Q: What chemical problem does this site pose?

A: The target is an SRPBCC domain-containing ligand-binding protein from Armatimonas. The site is a short, largely helical stretch that mixes leucines and alanines with lysine, arginine and serine, so a binder must cover greasy surface while accommodating charged and polar neighbors. All structures and outcomes here are computed from a modelled interface, not measured.

Q: The target sequence is: MSSPIRRQYQLFIERPPEAVFAFVTELSNHARVCPDDQKETATGIAEQVGALVLFRGGPWGDITATVSEREEPRVFAIQQVEGPFASWTHRYKCSTYPNGTLLNEQFEYTLKGLAIAKERLPSTTKLWDDWVRYRQGETKRILERIGRIKGPGA

The starting minibinder, 89 residues long, is: SITKEEIEENTRRLREKMQKLQDILASGDDSEEAREEKEKLLVQMLDILMDMEDALEEGSDDGDDDNNEEILSVIMYYASFVIRVILNL

Predicted starting complex, target first:
Amino acid sequence: MSSPIRRQYQLFIERPPEAVFAFVTELSNHARVCPDDQKETATGIAEQVGALVLFRGGPWGDITATVSEREEPRVFAIQQVEGPFASWTHRYKCSTYPNGTLLNEQFEYTLKGLAIAKERLPSTTKLWDDWVRYRQGETKRILERIGRIKGPGA
Amino acid sequence: SITKEEIEENTRRLREKMQKLQDILASGDDSEEAREEKEKLLVQMLDILMDMEDALEEGSDDGDDDNNEEILSVIMYYASFVIRVILNL
């Protein structure tokens, strides 16, 4: 029985939290921000707690998740109901600033079987970091291309 | 569910990767290329073993008890090796 593992990724986006939240909770945007060689698709319903979201083609395999929290434009969270983890949650938090939004994504999970051994390999952390940071970077790029909020001194 | 042919192919792949990994470990090569290759081999072996583990869990009692015994035997042997290597990294 493994202890929970937590991974957290933040990125500042020069857009209002309503825009960031709408983008990250629109499931059709999920594949848009994935690397070209690994397009994870997300389908289902993200609008209400209890709805199901299906992820296919990601680095850890397919995940069926349920929406566990939704407080627009601040919080959206999902948790695995079926998939490769023993338990898995993914929580978005949009924090408001005068010149934009701090997007925080927290993953919390436990592992089963041989995934416990695989977690000890440095390539596992690299996979998590590369995967999430690429997607966050693409989210920022797309959202800021439309326009951005200018801070003091910009 | 996994077939006998798939078990044999997975076992062949595991044996091949184990041999390559053992060769690198015996060489004492600690270059970045060697470390990357060791980790690649470990990941590949773990992915094969985890697929075989999933086959056991999802297969249920489909009437292929000999296949299930063979799958478990392969997993026990190669997972023990992989875990020992990882613990010594």

What happens when the binder receives E39V and L87K?

A: E39, in the binder's second helix, lies against target L121, P122 and S123, and hydrogen-bonds to S123, including its backbone. L87, in the third helix, rests on target R120. Predicted affinity decreases. V39 touches only P122, and K87 hardly reaches R120. Lost hydrogen bonds and a positive charge near arginine could each contribute.

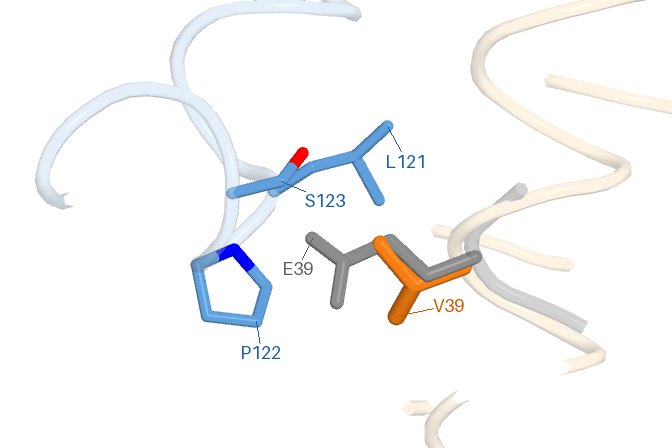
E39V beside target L121, P122 and S123, with the old side chain gray, the new one orange and target residues blue. Throughout, dashed lines are the polar contacts of just the one model drawn; the description keeps to bonds found in a majority of the models.

Q: And E39R with L49N?

A: E39 holds target S123, while L49, in the second helix, contacts target L114. The modelled interface deteriorates sharply. The binder cannot be placed reliably, so new contacts are unknown. Arginine cannot accept hydrogen bonds as glutamate does, a possible cause, though L49N may also matter.

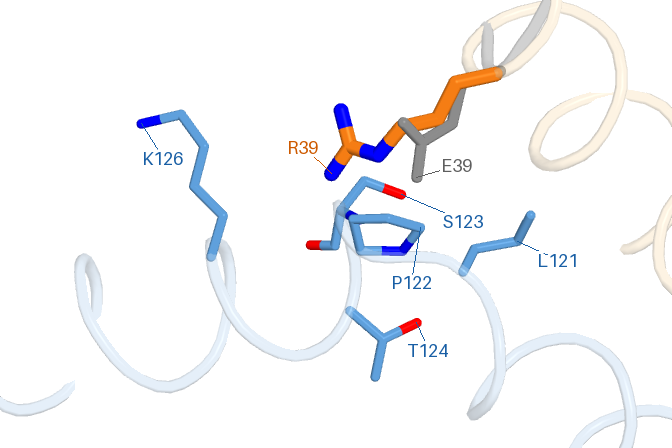
E39R, overlaid on the earlier design's pose, with target L121, P122, S123, T124 and K126.

Q: What about E53Q with L87G?

A: E53, in the second helix, grazes target G113 and L114, and L87 leans on R120. The pair is predicted to be neutral, so the starting design stays. Q53 makes no lasting contact, and G87 only skims R120. Neither original side chain seems to contribute much here.

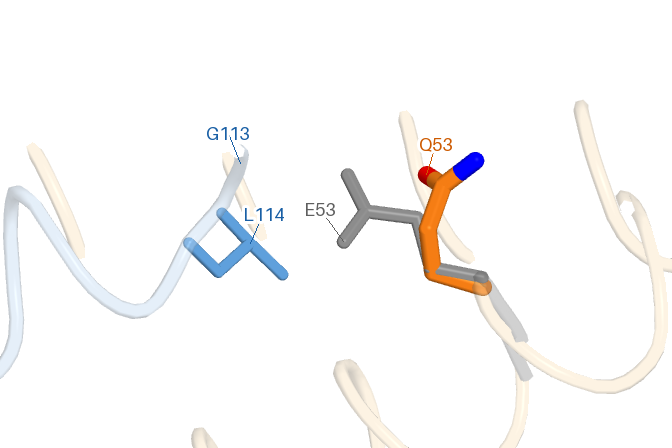
E53Q near target G113 and L114.

Q: What does E53F do alone?

A: It replaces the glutamate at the edge of target G113 and L114 with an aromatic ring. This design is expected to be a much weaker binder, and its placement is uncertain. Since glutamine is tolerated, bulk or lost polarity is a likelier problem than lost charge.

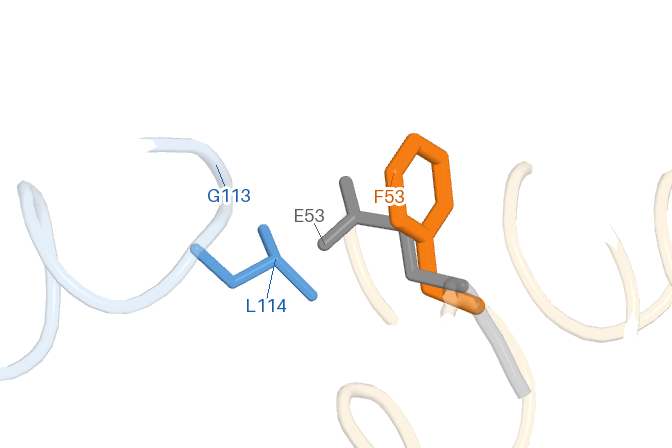
E53F near target G113 and L114.

Q: How does E39D fare?

A: It shortens the side chain that touches target L121, P122 and S123 by one carbon. Predicted affinity increases, making this the best design so far. D39 keeps the hydrogen bonds to S123 while giving up the packing, and binder L46 gains contact with target L114. The shorter acid may let the helix settle more favorably.

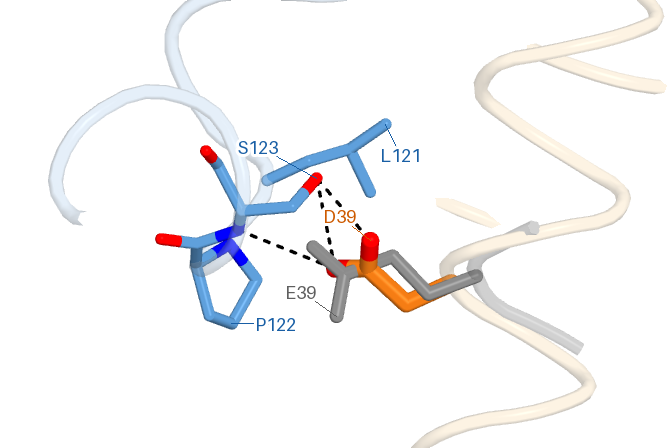
E39D with target L121, P122 and S123.

Q: With D39 carried forward, what about M50R and I83A?

A: M50, in the second helix, covers target L114 and A115; I83, in the third, brushes L114 and A117. The pair is predicted to be strongly deleterious, and no dependable arrangement emerges. Arginine may suit that nonpolar patch poorly, especially near target K118, while alanine may loosen the binder's own packing.

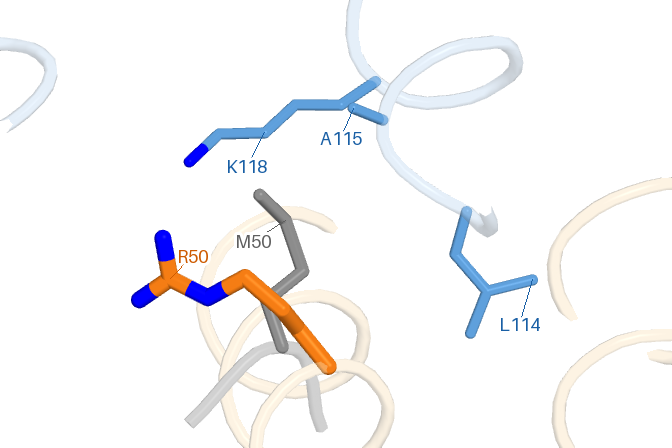
M50R with target L114, A115 and K118.

Q: And D39P with L46I?

A: D39 hydrogen-bonds to target S123, and L46, in the second helix, sits against L114 and K118. Predicted affinity falls steeply, with the binder's position unresolved. Proline removes the carboxylate and can distort a helix, while isoleucine branches closer to the backbone than leucine. Either could be responsible.

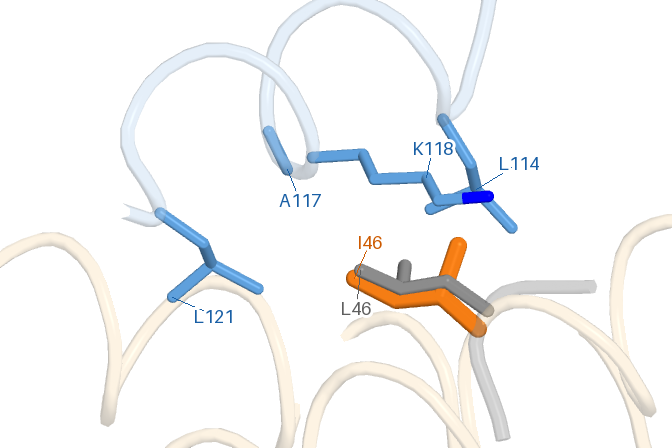
L46I with target L114, A117, K118 and L121.

Q: What if L46I accompanies A79L instead?

A: L46 contacts target L114 and K118, and A79, in the third helix, also meets L114. The modelled interface deteriorates greatly. Yet I46 touches L114, A117 and K118, and L79 still reaches L114, so the contacts do not explain the loss. Poor shape or crowding around L114 is possible.

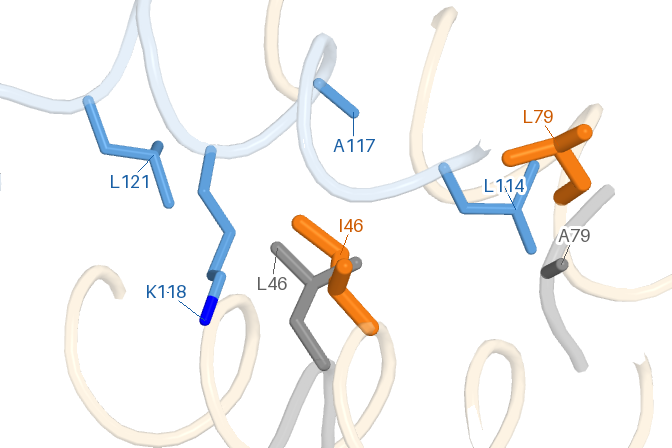
L46I and A79L with target L114, A117, K118 and L121.

Q: What comes of L87D with L89M?

A: In the best design so far, L87 only skims target R120, and L89, in the binder's tail, has no persistent target contact. The modelled interface improves, and both changes are kept. D87 forms a salt bridge with R120, M89 lies against L121, and binder L46 now reaches A117. Charge pairing and extra nonpolar cover plausibly help, though their shares cannot be separated.

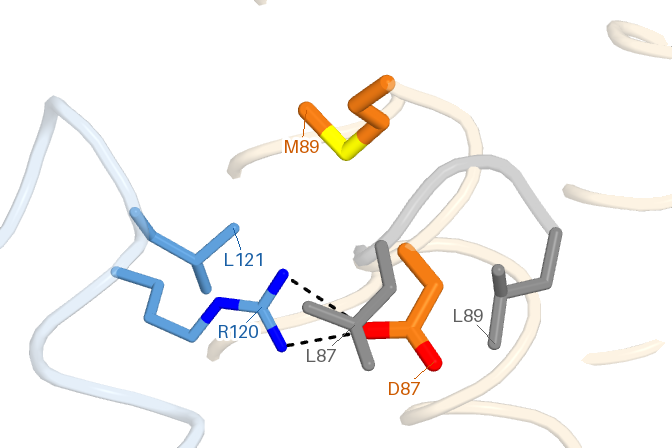
L87D and L89M with target R120 and L121.

Q: How about L49V with D87S?

A: L49 contacts target L114, and D87 pairs with R120. The result is expected to be a far weaker binder. V49 still touches L114, but S87 scarcely meets R120. Binder I83 gains contact with L114, while L46 loses A117. The missing salt bridge is a reasonable suspect, although valine's poor fit to helices could contribute.

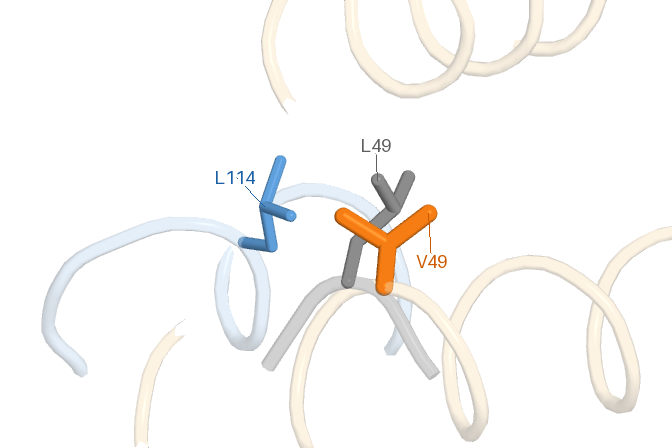
L49V beside target L114.

Q: And D39S with L46G?

A: D39 touches and hydrogen-bonds to target S123, while L46 spans L114, A117 and K118. These changes are predicted to be highly deleterious, and the model offers no trustworthy placement. Glycine presumably leaves a hollow in the interface, and serine may be too short to replace the carboxylate.

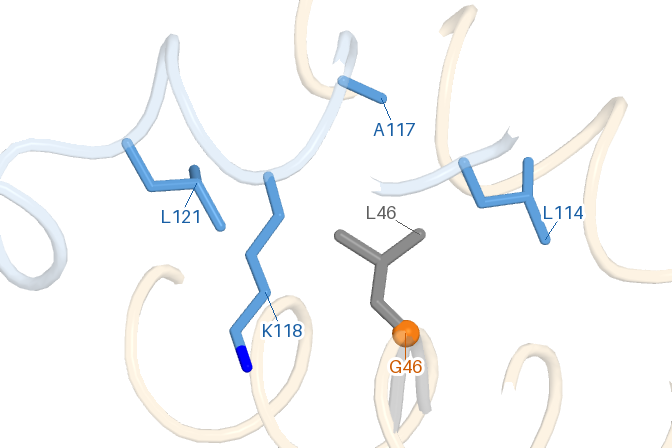
L46G, overlaid on the earlier design's pose, with target L114, A117, K118 and L121.

Q: What does L42M do?

A: L42, in the second helix, rests against target L121. Predicted affinity is essentially unchanged, so leucine stays. M42 makes the same contact, suggesting that either nonpolar side chain can cover this spot.

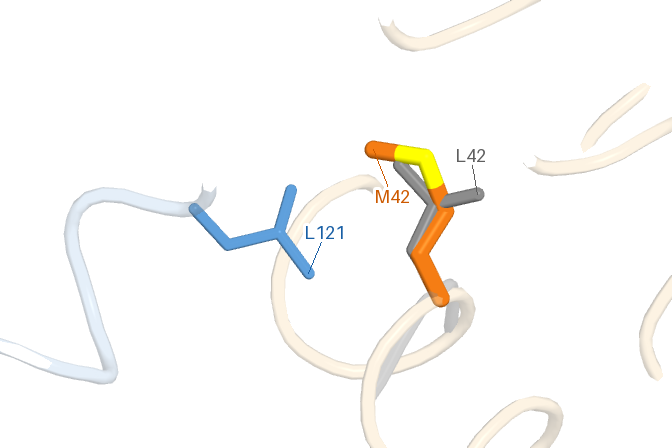
L42M beside target L121.

Q: And L46V by itself?

A: It shortens the leucine that spans target L114, A117 and K118. Predicted affinity decreases sharply. V46 retains L114 and K118 but misses A117. This change isolates position 46, and together with the isoleucine and glycine designs it suggests that leucine's shape matters as well as its greasiness.

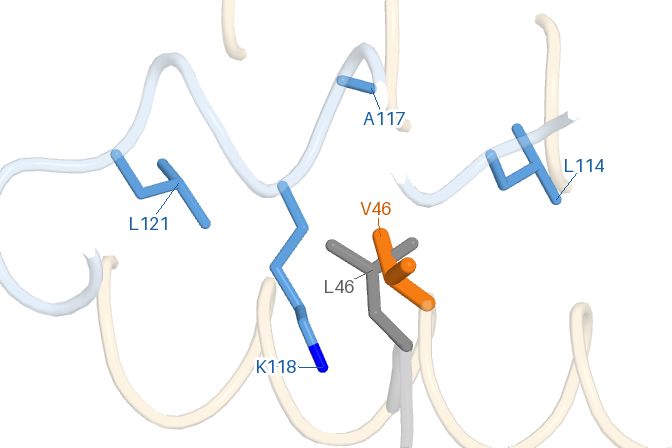
L46V with target L114, A117, K118 and L121.

Q: What about D39I with M89V?

A: D39 hydrogen-bonds to target S123, and M89 covers L121. The modelled interface deteriorates. I39 touches P122 instead, and V89 has no stable target contact. Binder E53 gains a hydrogen bond to the backbone of L114, which apparently does not offset the two losses.

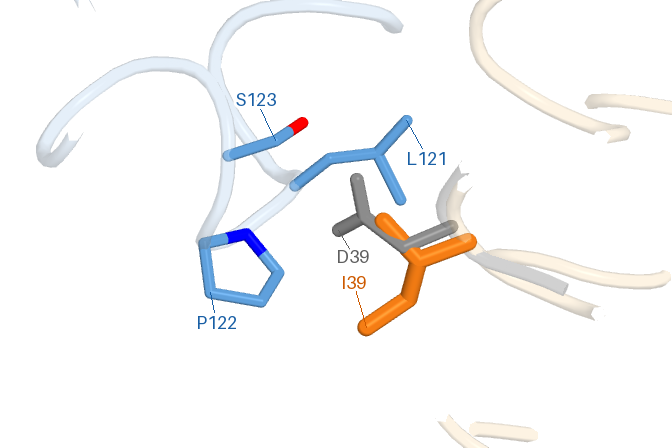
D39I with target L121, P122 and S123.

Q: How do L25V and L49G fare?

A: L25, in the first helix, makes no regular target contact, while L49 lies against target L114. The pair is predicted to be beneficial, and both changes are kept. V25 remains away from the target, and G49 only brushes L114. Binder A79 loses its contact with L114, while E53 hydrogen-bonds to that residue's backbone. Removing the side chain at 49 may let L114 settle differently, but an indirect effect of L25V cannot be excluded.

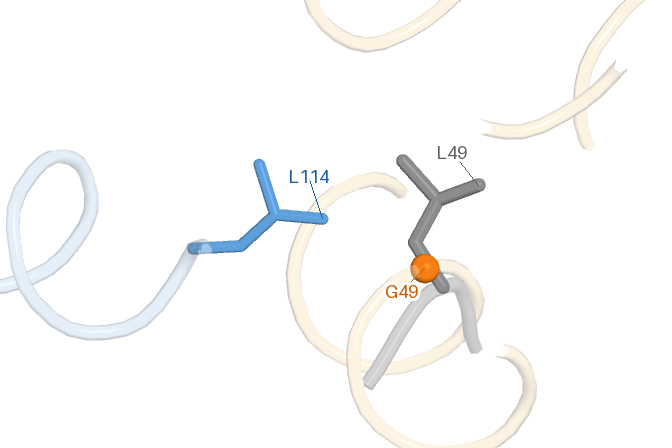
L49G beside target L114.

Q: Which design is best overall?

A: That one, carrying L25V, E39D, L49G, L87D and L89M. It is expected to be a much stronger binder than the start, and its interface is modelled with confidence.

Its sequence is: SITKEEIEENTRRLREKMQKLQDIVASGDDSEEAREEKDKLLVQMLDIGMDMEDALEEGSDDGDDDNNEEILSVIMYYASFVIRVIDNM

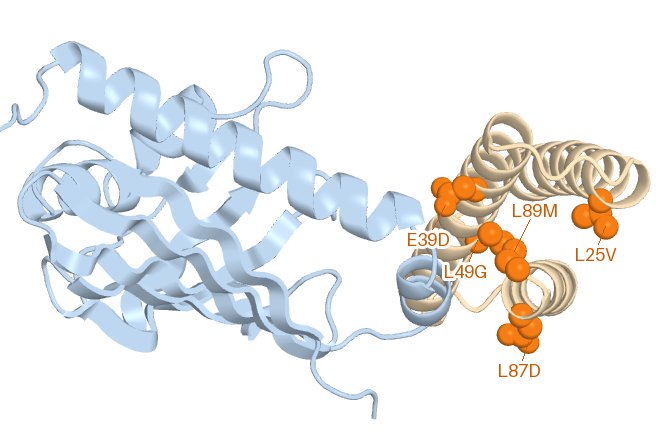
The final complex, with the target pale blue, the binder pale orange and side chains that differ from the start as orange spheres.

Q: What does this target want from a binder?

A: The predictions favor a nonpolar center bordered by acidic side chains. In the center, binder L46 spans target L114, A117 and K118, with leucine preferred over every alternative tried. M50 covers L114 and A115, I86 meets A117, R120 and L121, and leucine or methionine at 42 covers L121, as does M89. The roles of I86 and of the salt bridge from binder D47 to target K118 rest on contacts alone.

At the edges, the predictions favor a short acid at 39 to hydrogen-bond with target S123, an acid at 87 to pair with R120, and a polar residue at 53, where glutamate reaches the backbone of L114. Glycine at 49 works in combination with V25.

They argue most directly against valine at 46 and phenylalanine at 53. On the less certain evidence of paired changes, they also discourage removing the acid at 39 or 87, placing arginine at 50, and using isoleucine or glycine at 46.